# A helical minibinder against a DinB family protein

The starting design was a 71-residue minibinder that laid its third and fourth helices against a DinB family protein from Alkalicoccobacillus.

Target sequence: MKEEIKELLNETFNGPDGTRSWYTETKKGSGLLGTIEGISAGDASTNLRGTTIAAHTHHTMYHITVCKNAIKKIDVKSDWGISWKIKDVSEDEWNEIKKGLEDEYKEFVDLIDQSELSSVTLRMILANLAHSAYHLGAIRQLVKEL

Starting binder sequence: GSSLEEEMEELFSKDEEALKIFKKMMDIENYSPDELLEVFIEFLKLLAKGKDPEIAYLFIMRFDYLMEQKQ

This is the structural model for those sequences.
């Protein structure tokens, strides 16, 4: 179970390794991290249908943090409204968000390796996979509208 | 209020594939590990397409809410 979960997370964030794609495109870099890598802060700040690529990226990062805290049994109040307040980002802010997403992903995988697959842990992992896949799909559609 | 299943059936009335996948996801607690992965991969494929982003967003927010109950 853990190995399959880590494979799905890796595809979601890094894309396929070039041999097989479960649900992303077969191209390397088709995951979340690769999709946002080449996007400028200006494009990430462009309002498209009432949202921005930066907002989706930040919200994805925030969701990882919430799931990690739940698995660690850290009682922190979630504020989903604040997670969507990013509208415009400077180049420095955008680079911090992109790096933050990558770092949160890596920490999440490490946490999964160190954790028992209890019912709570499994539910948080599945919730994060679904949430991250949604944002990947949404960001890819927004990129097409740039 | 209406149940989650009734809400999903109304929202997905024109997309039978999406409705089928969401119905399978409502039953994930009863799956073996291999069955769970198969169903969940179908769900990830649906979400990553971005075809019905408003509907998909409602589902993941509802799913997050249920997970936060920690019941």
């Amino acid at each position: 179970m853990k190995e399959e979960i880590k494979e799905l997370l890796n595809e979601t964030f890094n894309g396929p390794d070039g041999t097989r794609s479960w649900y992303t495109e077969t191209k390397k870099g088709s995951g979340l991290l690769g999709t946002i890598e080449g996007i400028s802060a200006g494009d990430a700040s462009t309002n498209l249908r009432g949202t921005t690529i930066a907002a989706h990226t930040h919200h994805t990062m925030y969701h990882i943090t919430v799931c990690k805290n739940a698995i660690k049994k850290i009682d922190v109040k979630s504020d989903w409204g604040i997670s969507w307040k990013i509208k415009d980002v400077s180049e420095d802010e955008w680079n911090e968000i992109k790096k933050g997403l990558e770092d949160e992903y890596k920490e999440f995988v490490d946490l999964i390796d160190q954790s028992e697959l209890s019912s709570v842990t499994l539910r948080m992992i599945l919730a994060n996979l679904a949430h991250s896949a949604y944002h990947l799909g949404a960001i890819r559609q927004l990129v097409k509208e740039l | 209020g209406s149940s989650l299943e009734e809400e999903m059936e109304e929202l997905f009335s024109k997309d039978e594939e999406a409705l089928k996948i969401f119905k399978k996801m409502m039953d994930i607690e009863n799956y073996s590990p291999d069955e769970l992965l198969e169903v969940f991969i179908e769900f990830l494929k649906l979400l990553a397409k971005g075809k019905d982003p408003e509907i998909a967003y409602l589902f993941i927010m509802r799913f997050d809410y249920l997970m936060e109950q920690k019941q």

On the binder's third helix, Phe40, Leu44 and Leu47 covered a nonpolar strip formed by the target's Leu126, Leu129, Ala130 and Ala133. Binder residues Ile41, Lys45 and Ala48 met a target loop bearing Trp22 and Tyr23. The fourth helix set Ala56, Tyr57 and Ile60 around the target's Tyr134, and Met67 against its Arg123.

Every structure and binding outcome described here came from computation, and none from measurement. Each variant was built on the current lead, the best design up to that point, and compared with it.

## 1. Leu46 to Tyr

Leu46, on the binder's third helix, had no consistent contact with the target. It was changed to tyrosine, and predicted affinity rose.

Tyr46 made no consistent contact either. Elsewhere, the binder's Gln71 settled against the target's Arg123, while the binder's Tyr57 stopped packing against the target's Trp84. These shifts did not clearly explain the gain, which may have been indirect. The variant became the current lead.

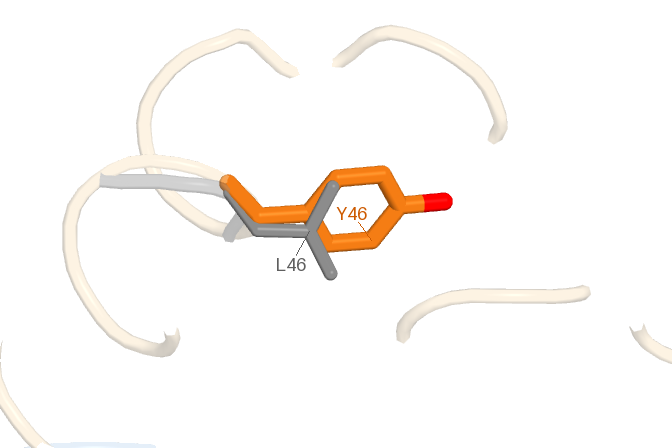
Leu46 to Tyr, with the old side chain gray and the new one orange; target residues, blue in these close-ups, are too distant to appear here. Only one of the repeated predictions is pictured each time, with dashes for its possible hydrogen bonds; some don't hold up in repeat predictions, and the text doesn't count them.

## 2. Gly50 to Gln

Gly50, in the loop between the binder's two contact helices, grazed the target's Gly137 and Gln141. Against the current lead, the glutamine variant lost heavily on predicted affinity.

No reliable binding arrangement emerged. Glycine fits tight spaces and adopts backbone angles that other residues resist, and either property may have mattered in this turn.

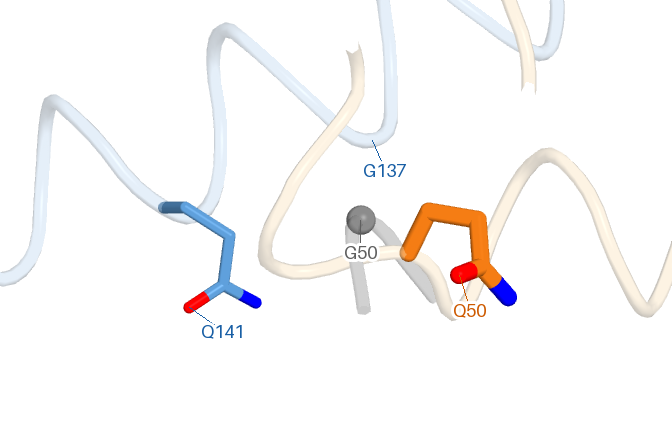
Gly50 to Gln, superposed on the earlier design's pose, with target residues Gly137 and Gln141.

## 3. Pro53 to Lys

Pro53, at the start of the binder's fourth helix, only brushed the target's Tyr134. The predicted effect of substituting lysine was much stronger binding.

Lys53 packed against the target's Trp84 and Tyr134 and made a backbone hydrogen bond to Tyr134. The binder's Lys51 also gained a backbone hydrogen bond to that tyrosine, and its Leu47 moved into contact with the ring as its Ile60 moved away. Lysine's long methylene chain can lie along aromatic rings, and its charged tip can interact favorably with their faces, which plausibly suited this patch. The variant became the current lead, carrying both Tyr46 and Lys53.

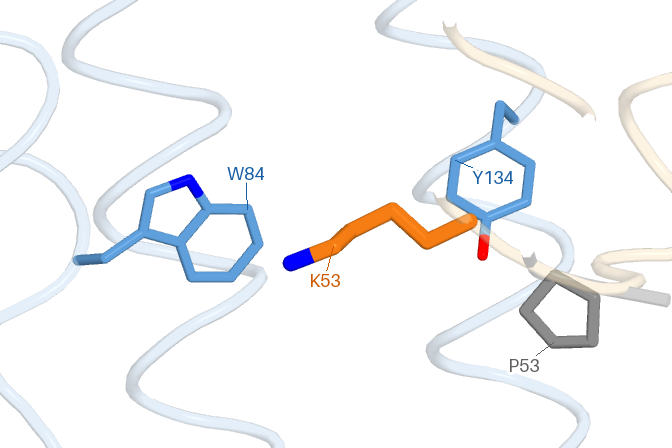
Pro53 to Lys, with target residues Trp84 and Tyr134.

## 4. Ile60 to Thr

Ile60, midway along the binder's fourth helix, rested on the target's Ala130 and His131. When it was replaced by threonine, predicted affinity fell sharply.

The complex could not be modelled with confidence. Threonine keeps isoleucine's branching but is shorter and carries a hydroxyl, so it probably supplied too little nonpolar surface.

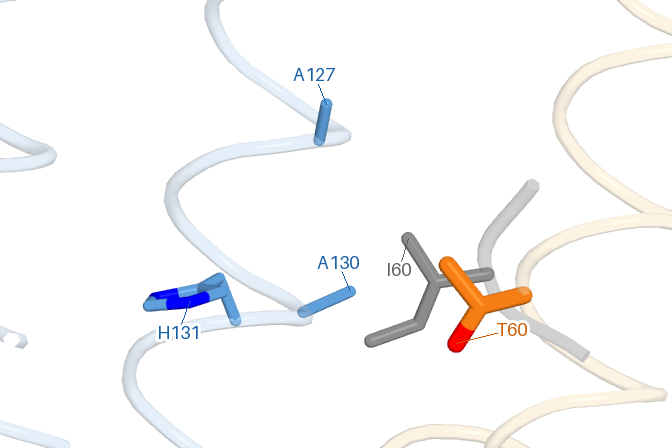
Ile60 to Thr, with target residues Ala127, Ala130 and His131.

## 5. Leu44 to Tyr

The binder's Leu44 sat at the center of the third helix's contact face, among the target's Leu8, Tyr23, Leu129, Ala130 and Ala133. The tyrosine variant trailed the current lead by a wide margin in predicted affinity.

It had no dependable placement on the target. A large, rigid ring was probably too much for a hollow that leucine already filled.

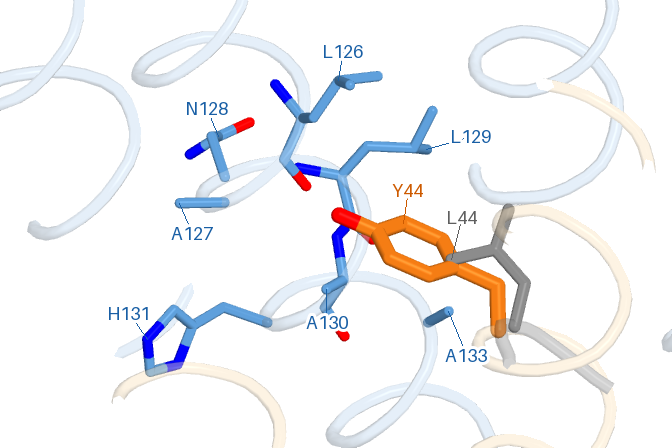
Leu44 to Tyr, superposed on the earlier design's pose, with target residues including Leu129, Ala130 and Ala133.

## 6. Met67 to Asn

Met67, late in the binder's fourth helix, lay against the target's Arg123. The expected effect of asparagine here was much weaker binding.

Asn67 had no lasting contact with the target. The binder's Glu29 formed a salt bridge with Arg123, but its Lys53 left the target's Trp84 and its Leu44 left the target's Ala133. Methionine can pack along the hydrocarbon part of arginine, a role for which asparagine was probably too short and polar.

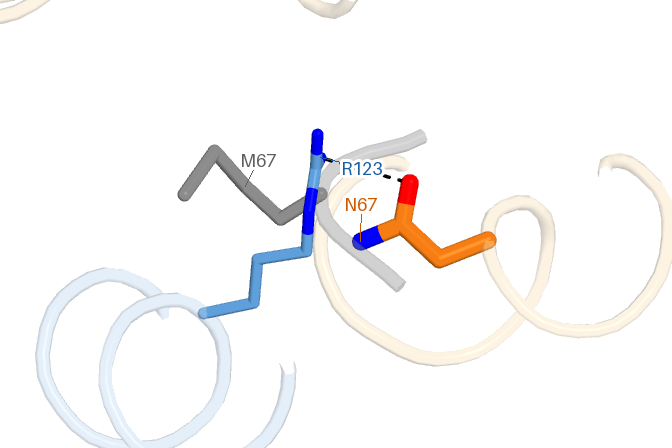
Met67 to Asn, with the old binder superposed on the new pose and target residue Arg123 shown.

## 7. Gln71 to Met

Gln71, the binder's C-terminal residue, touched the target's Ser119 and hydrogen-bonded to it. With methionine in its place, predicted affinity held about steady.

Met71 gave up the hydrogen bond and packed against the target's Ser119, Leu122 and Arg123. The added packing may have offset the lost bond, or this chain end may have contributed little either way. The lead kept Gln71.

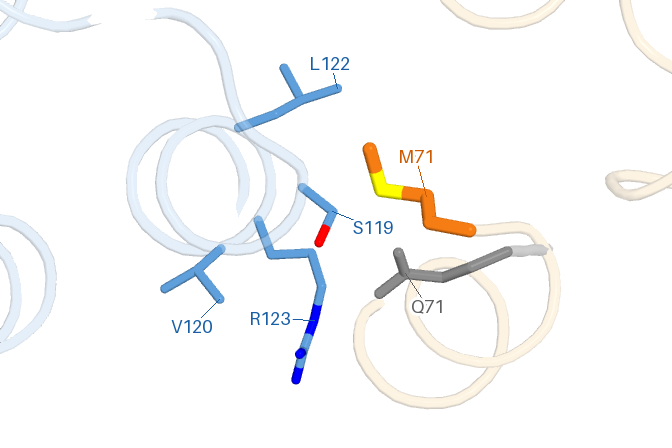
Gln71 to Met, with target residues Ser119, Val120, Leu122 and Arg123.

## 8. Lys53 to Leu

The binder's Lys53 lay against the target's Trp84 and Tyr134, with a backbone hydrogen bond to the latter. Set against the current lead, the leucine variant lost badly on predicted affinity.

Leu53 packed against the target's Ala138 instead. The binder's backbone hydrogen bonds to Tyr134 from positions 51 and 53 disappeared, as did the hydrogen bond between its Tyr57 and the target's His59. Hydrophobicity alone appeared insufficient, suggesting that lysine's reach or charge mattered.

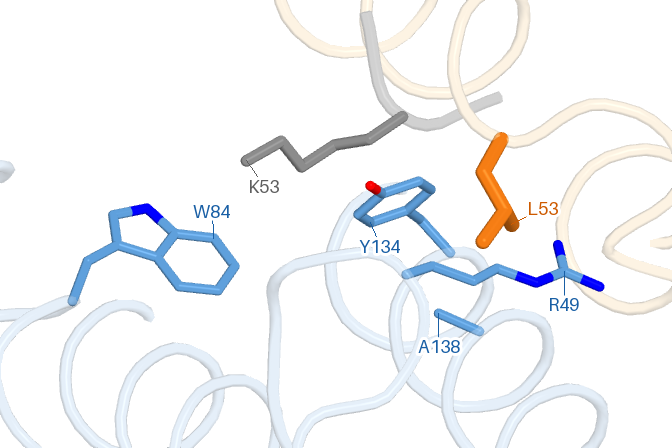
Lys53 to Leu, with target residues Arg49, Trp84, Tyr134 and Ala138.

## 9. Lys49 to Glu

Lys49, at the end of the binder's third helix, made a backbone hydrogen bond to the target's Gln141. Reversing its charge with glutamate was predicted to make binding much weaker.

Glu49 kept that bond, so its own contacts did not explain the result. Elsewhere, the binder's Phe40 and Leu44 came away from the target's Ala130, and its Lys51 lost the bond to the target's Tyr134, although some new contacts formed. A negative charge is unfavorable at the C-terminal end of a helix and may have unsettled the adjoining turn.

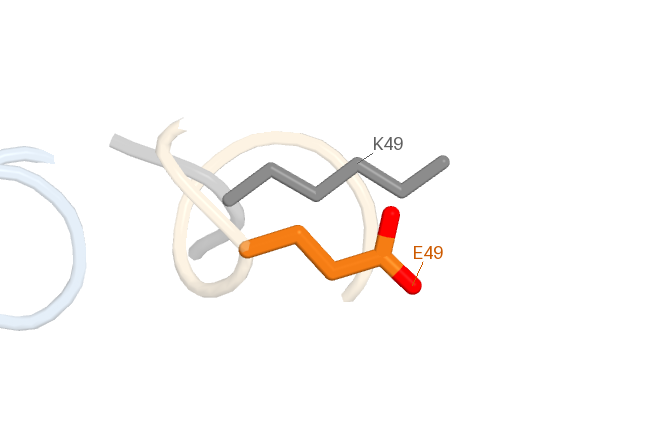
Lys49 to Glu, with no target residue near enough to be drawn.

## 10. Phe43 to Ala

Phe43, on the binder's third helix, made only glancing contact with the target's Ala130. It was trimmed to alanine, and computed affinity dropped steeply.

Ala43 had no consistent target contact. The binder's Leu44 lost the target's Ala133, its Lys53 lost the target's Trp84, and its Lys51 lost the bond to the target's Tyr134. Such scattered losses suggested that the ring had braced the binder's contact helices from within.

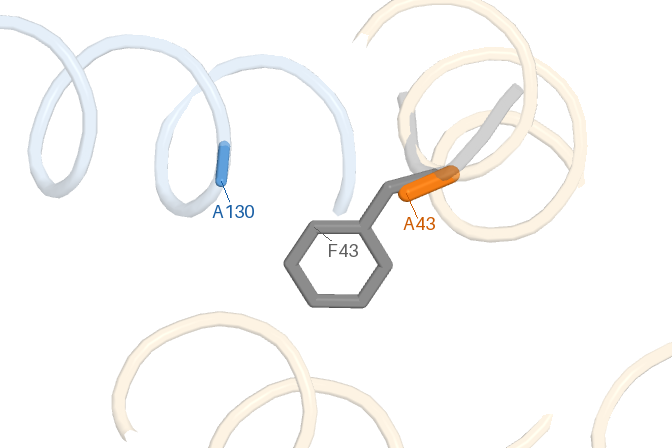
Phe43 to Ala, with target residue Ala130.

## 11. Gly50 to Ile

In the current lead, the binder's Gly50 skimmed the target's Tyr134, Gly137, Ala138 and Gln141. The isoleucine variant fell far behind on predicted affinity.

As with glutamine, no trustworthy complex was obtained. Since a polar and a nonpolar side chain fared alike, the likely requirement was glycine's small size or backbone freedom.

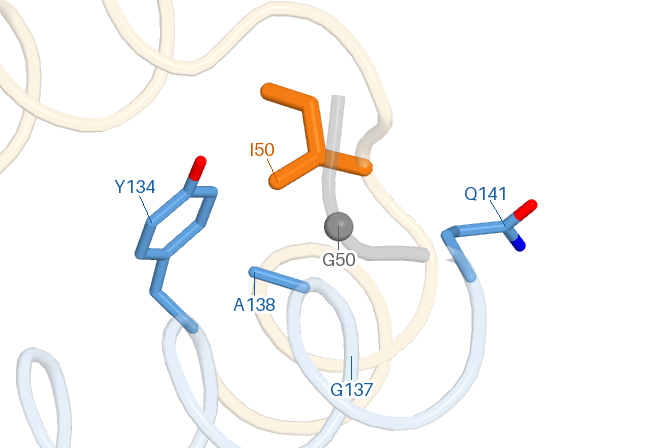
Gly50 to Ile, superposed on the earlier design's pose, with target residues Tyr134, Gly137, Ala138 and Gln141.

## 12. Ile60 to Ala

The binder's Ile60 covered the target's Ala130 and His131. The predicted effect of shortening it to alanine was far weaker binding.

The binder's placement became uncertain. Alanine is nonpolar and favors helices, so threonine's earlier result was unlikely to reflect its hydroxyl alone. Both substitutions removed hydrophobic bulk that this position seemed to need.

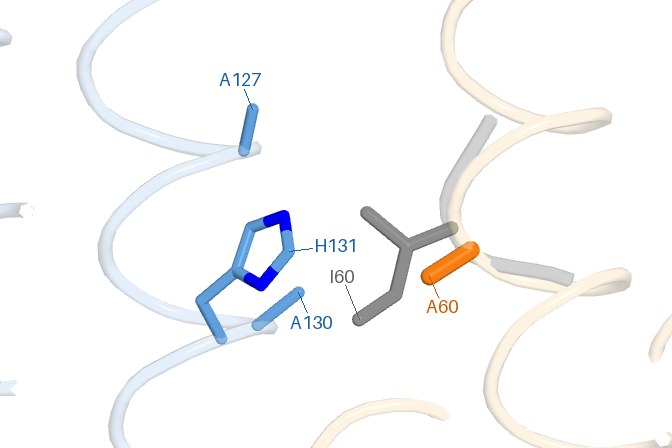
Ile60 to Ala, superposed on the earlier design's pose, with target residues Ala127, Ala130 and His131.

## 13. Leu47 to Asp

Leu47, on the binder's third helix, spanned the target's Ala130 and Tyr134. Aspartate was introduced, and predicted affinity fell a long way.

No well-defined complex resulted. Burying a carboxylate against a methyl group and an aromatic ring would strip it of water with little compensation, a probable cause of the loss.

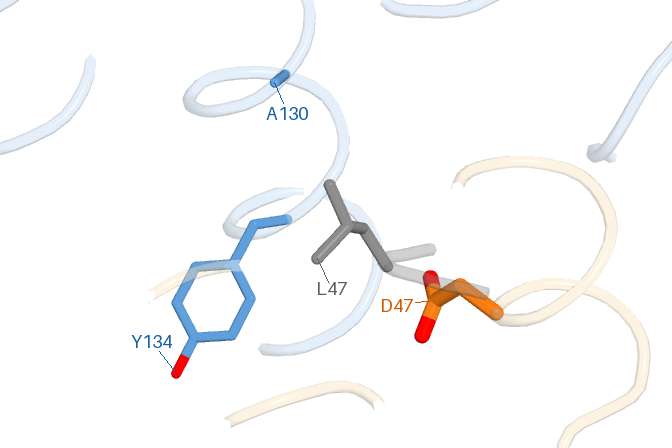
Leu47 to Asp, with target residues Ala130 and Tyr134.

## 14. Ile41 to Arg

Ile41, on the flank of the binder's third helix, touched the target's Leu8 and Trp22. The arginine variant roughly tied with the current lead on predicted affinity.

Arg41 kept both partners, and the binder's Phe40 also reached Leu8. At this edge of the interface, arginine's hydrocarbon stem could presumably do the packing while its charge stayed in water. The lead retained Ile41.

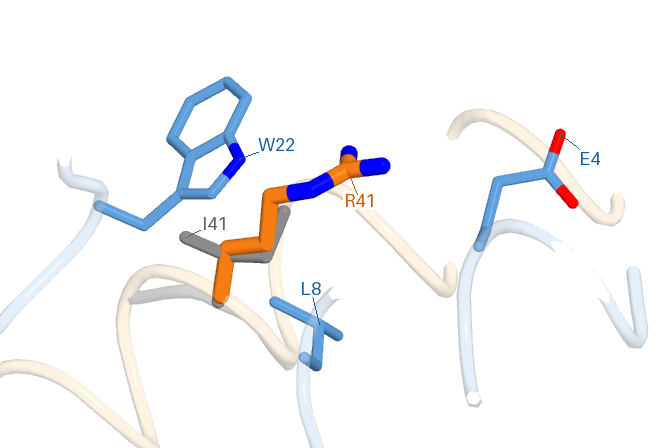
Ile41 to Arg, with target residues Glu4, Leu8 and Trp22.

## 15. Lys53 to Asn

The binder's Lys53, which engaged the target's Trp84 and Tyr134, was next changed to asparagine. Binding was expected to become much weaker.

Asn53 merely grazed the target's Tyr134 and Ala138, and the same hydrogen bonds vanished as with leucine. Neither shorter, uncharged residue reproduced lysine's contacts, so removing proline was probably not the whole reason for the earlier gain. These variants could not separate length from charge.

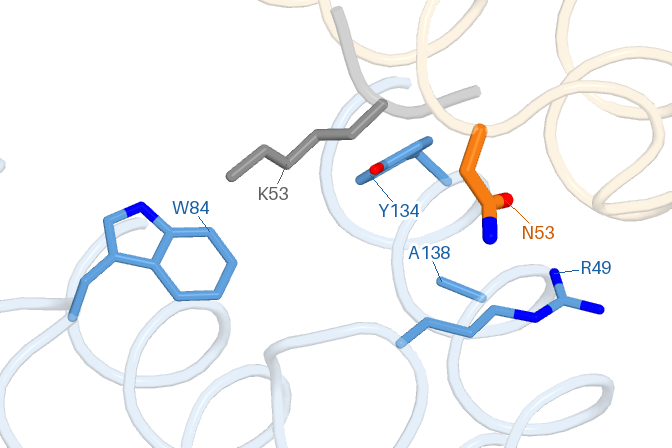
Lys53 to Asn, with target residues Arg49, Trp84, Tyr134 and Ala138.

## 16. Ala56 to Ile

Ala56, on the binder's fourth helix, sat against the target's Tyr134. It was enlarged to isoleucine, and modelled affinity declined sharply.

The variant found no convincing position on the target. Alanine's methyl group probably allowed a close approach to the ring that a branched side chain obstructed.

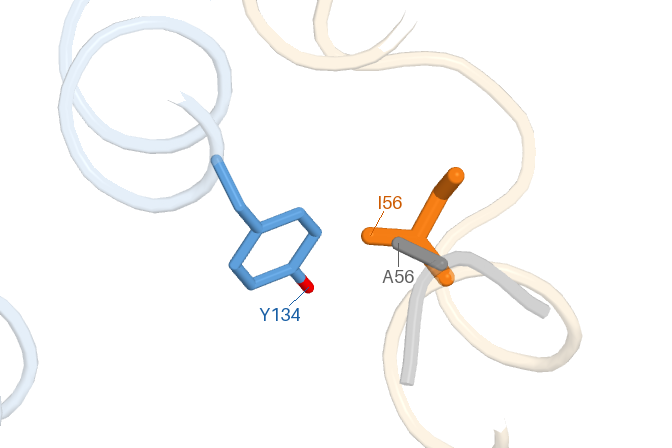
Ala56 to Ile, with target residue Tyr134.

## 17. Phe63 to Asp

Phe63, on the binder's fourth helix, packed against the target's Leu126. Compared with the current lead, the aspartate variant lost heavily on predicted affinity.

The binder adopted a different pose, with Asp63 against the target's Trp84. Exchanging a large hydrophobic ring for a small charged group probably made the original arrangement unfavorable, and may also have loosened the binder's core.

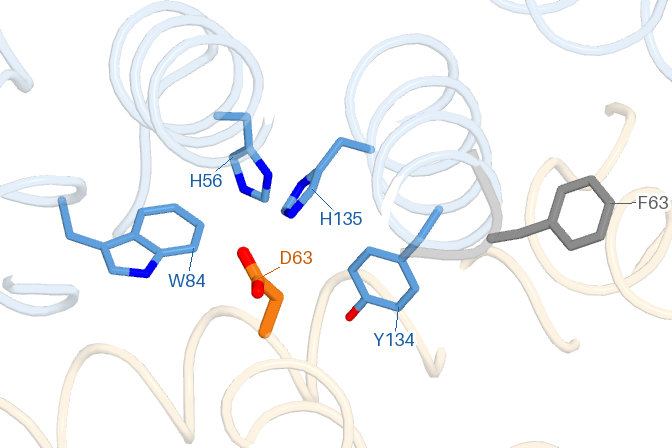
Phe63 to Asp, with the old binder superposed on the new pose and target residues His56, Trp84, Tyr134 and His135 shown.

## 18. Ala48 to Phe

Ala48, near the end of the binder's third helix, nestled against the target's Tyr23. The computed effect of phenylalanine here was much weaker binding.

The prediction gave no settled arrangement. Although aromatic rings can stack, there was probably no room for another beside Tyr23.

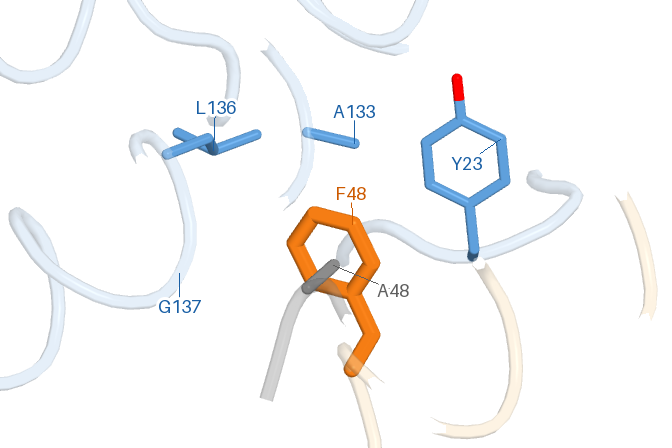
Ala48 to Phe, with target residues Tyr23, Ala133, Leu136 and Gly137.

## 19. Leu44 to Phe

The binder's Leu44, enclosed by the target's Leu8, Tyr23, Leu129, Ala130 and Ala133, was changed to phenylalanine. Predicted affinity fell steeply.

As with tyrosine, the complex could not be placed reliably. Phenylalanine lacks the hydroxyl, so the ring's size and shape were the likelier obstacle in both cases.

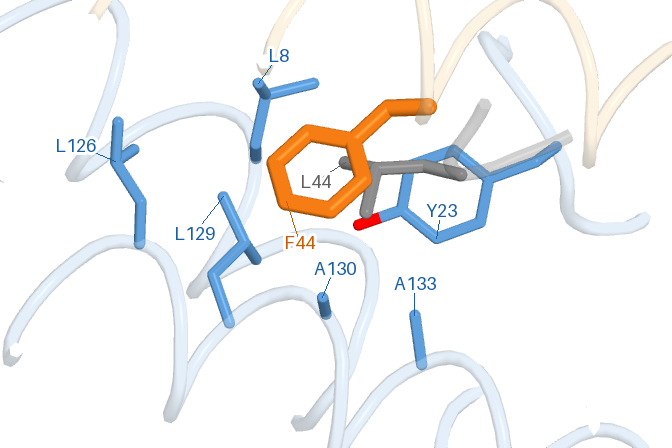
Leu44 to Phe, with target residues Leu8, Tyr23, Leu126, Leu129, Ala130 and Ala133.

## The resulting design and the target's preferences

The best design was variant 3, which combined Leu46 to Tyr with Pro53 to Lys. Its interface was modelled with confidence, and its predicted binding was far stronger than that of the starting design.

Final binder sequence: GSSLEEEMEELFSKDEEALKIFKKMMDIENYSPDELLEVFIEFLKYLAKGKDKEIAYLFIMRFDYLMEQKQ

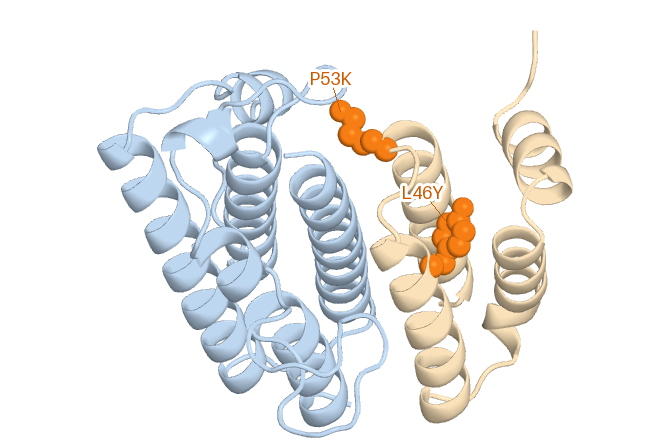
The whole final complex, with the target pale blue, the binder pale orange and the side chains that differ from the start as orange spheres.

The predictions favored a closely fitted hydrophobic center over the target helix running from Leu126 to Tyr134. On the binder, this meant leucine at 44 and 47, isoleucine at 60 and phenylalanine at 63, with Phe43 apparently supporting them and the untested Phe40 alongside. Where the surfaces approached closely, small binder residues were preferred: Ala48 at the target's Tyr23, Ala56 at its Tyr134, and Gly50 in the turn.

Around that center, the predictions favored binder lysine at 53 for the target's Trp84 and Tyr134, and methionine over asparagine at 67 for its Arg123. Binder positions 46 and 49 preferred tyrosine to leucine and lysine to glutamate, for reasons the contacts left unclear, while 41 tolerated arginine and 71 tolerated methionine. The binder changes the predictions most consistently disfavored were aromatic rings at 44, added bulk at 48, 50 or 56, smaller side chains at 43 or 60, shorter uncharged ones at 53, and acidic groups in the hydrophobic center.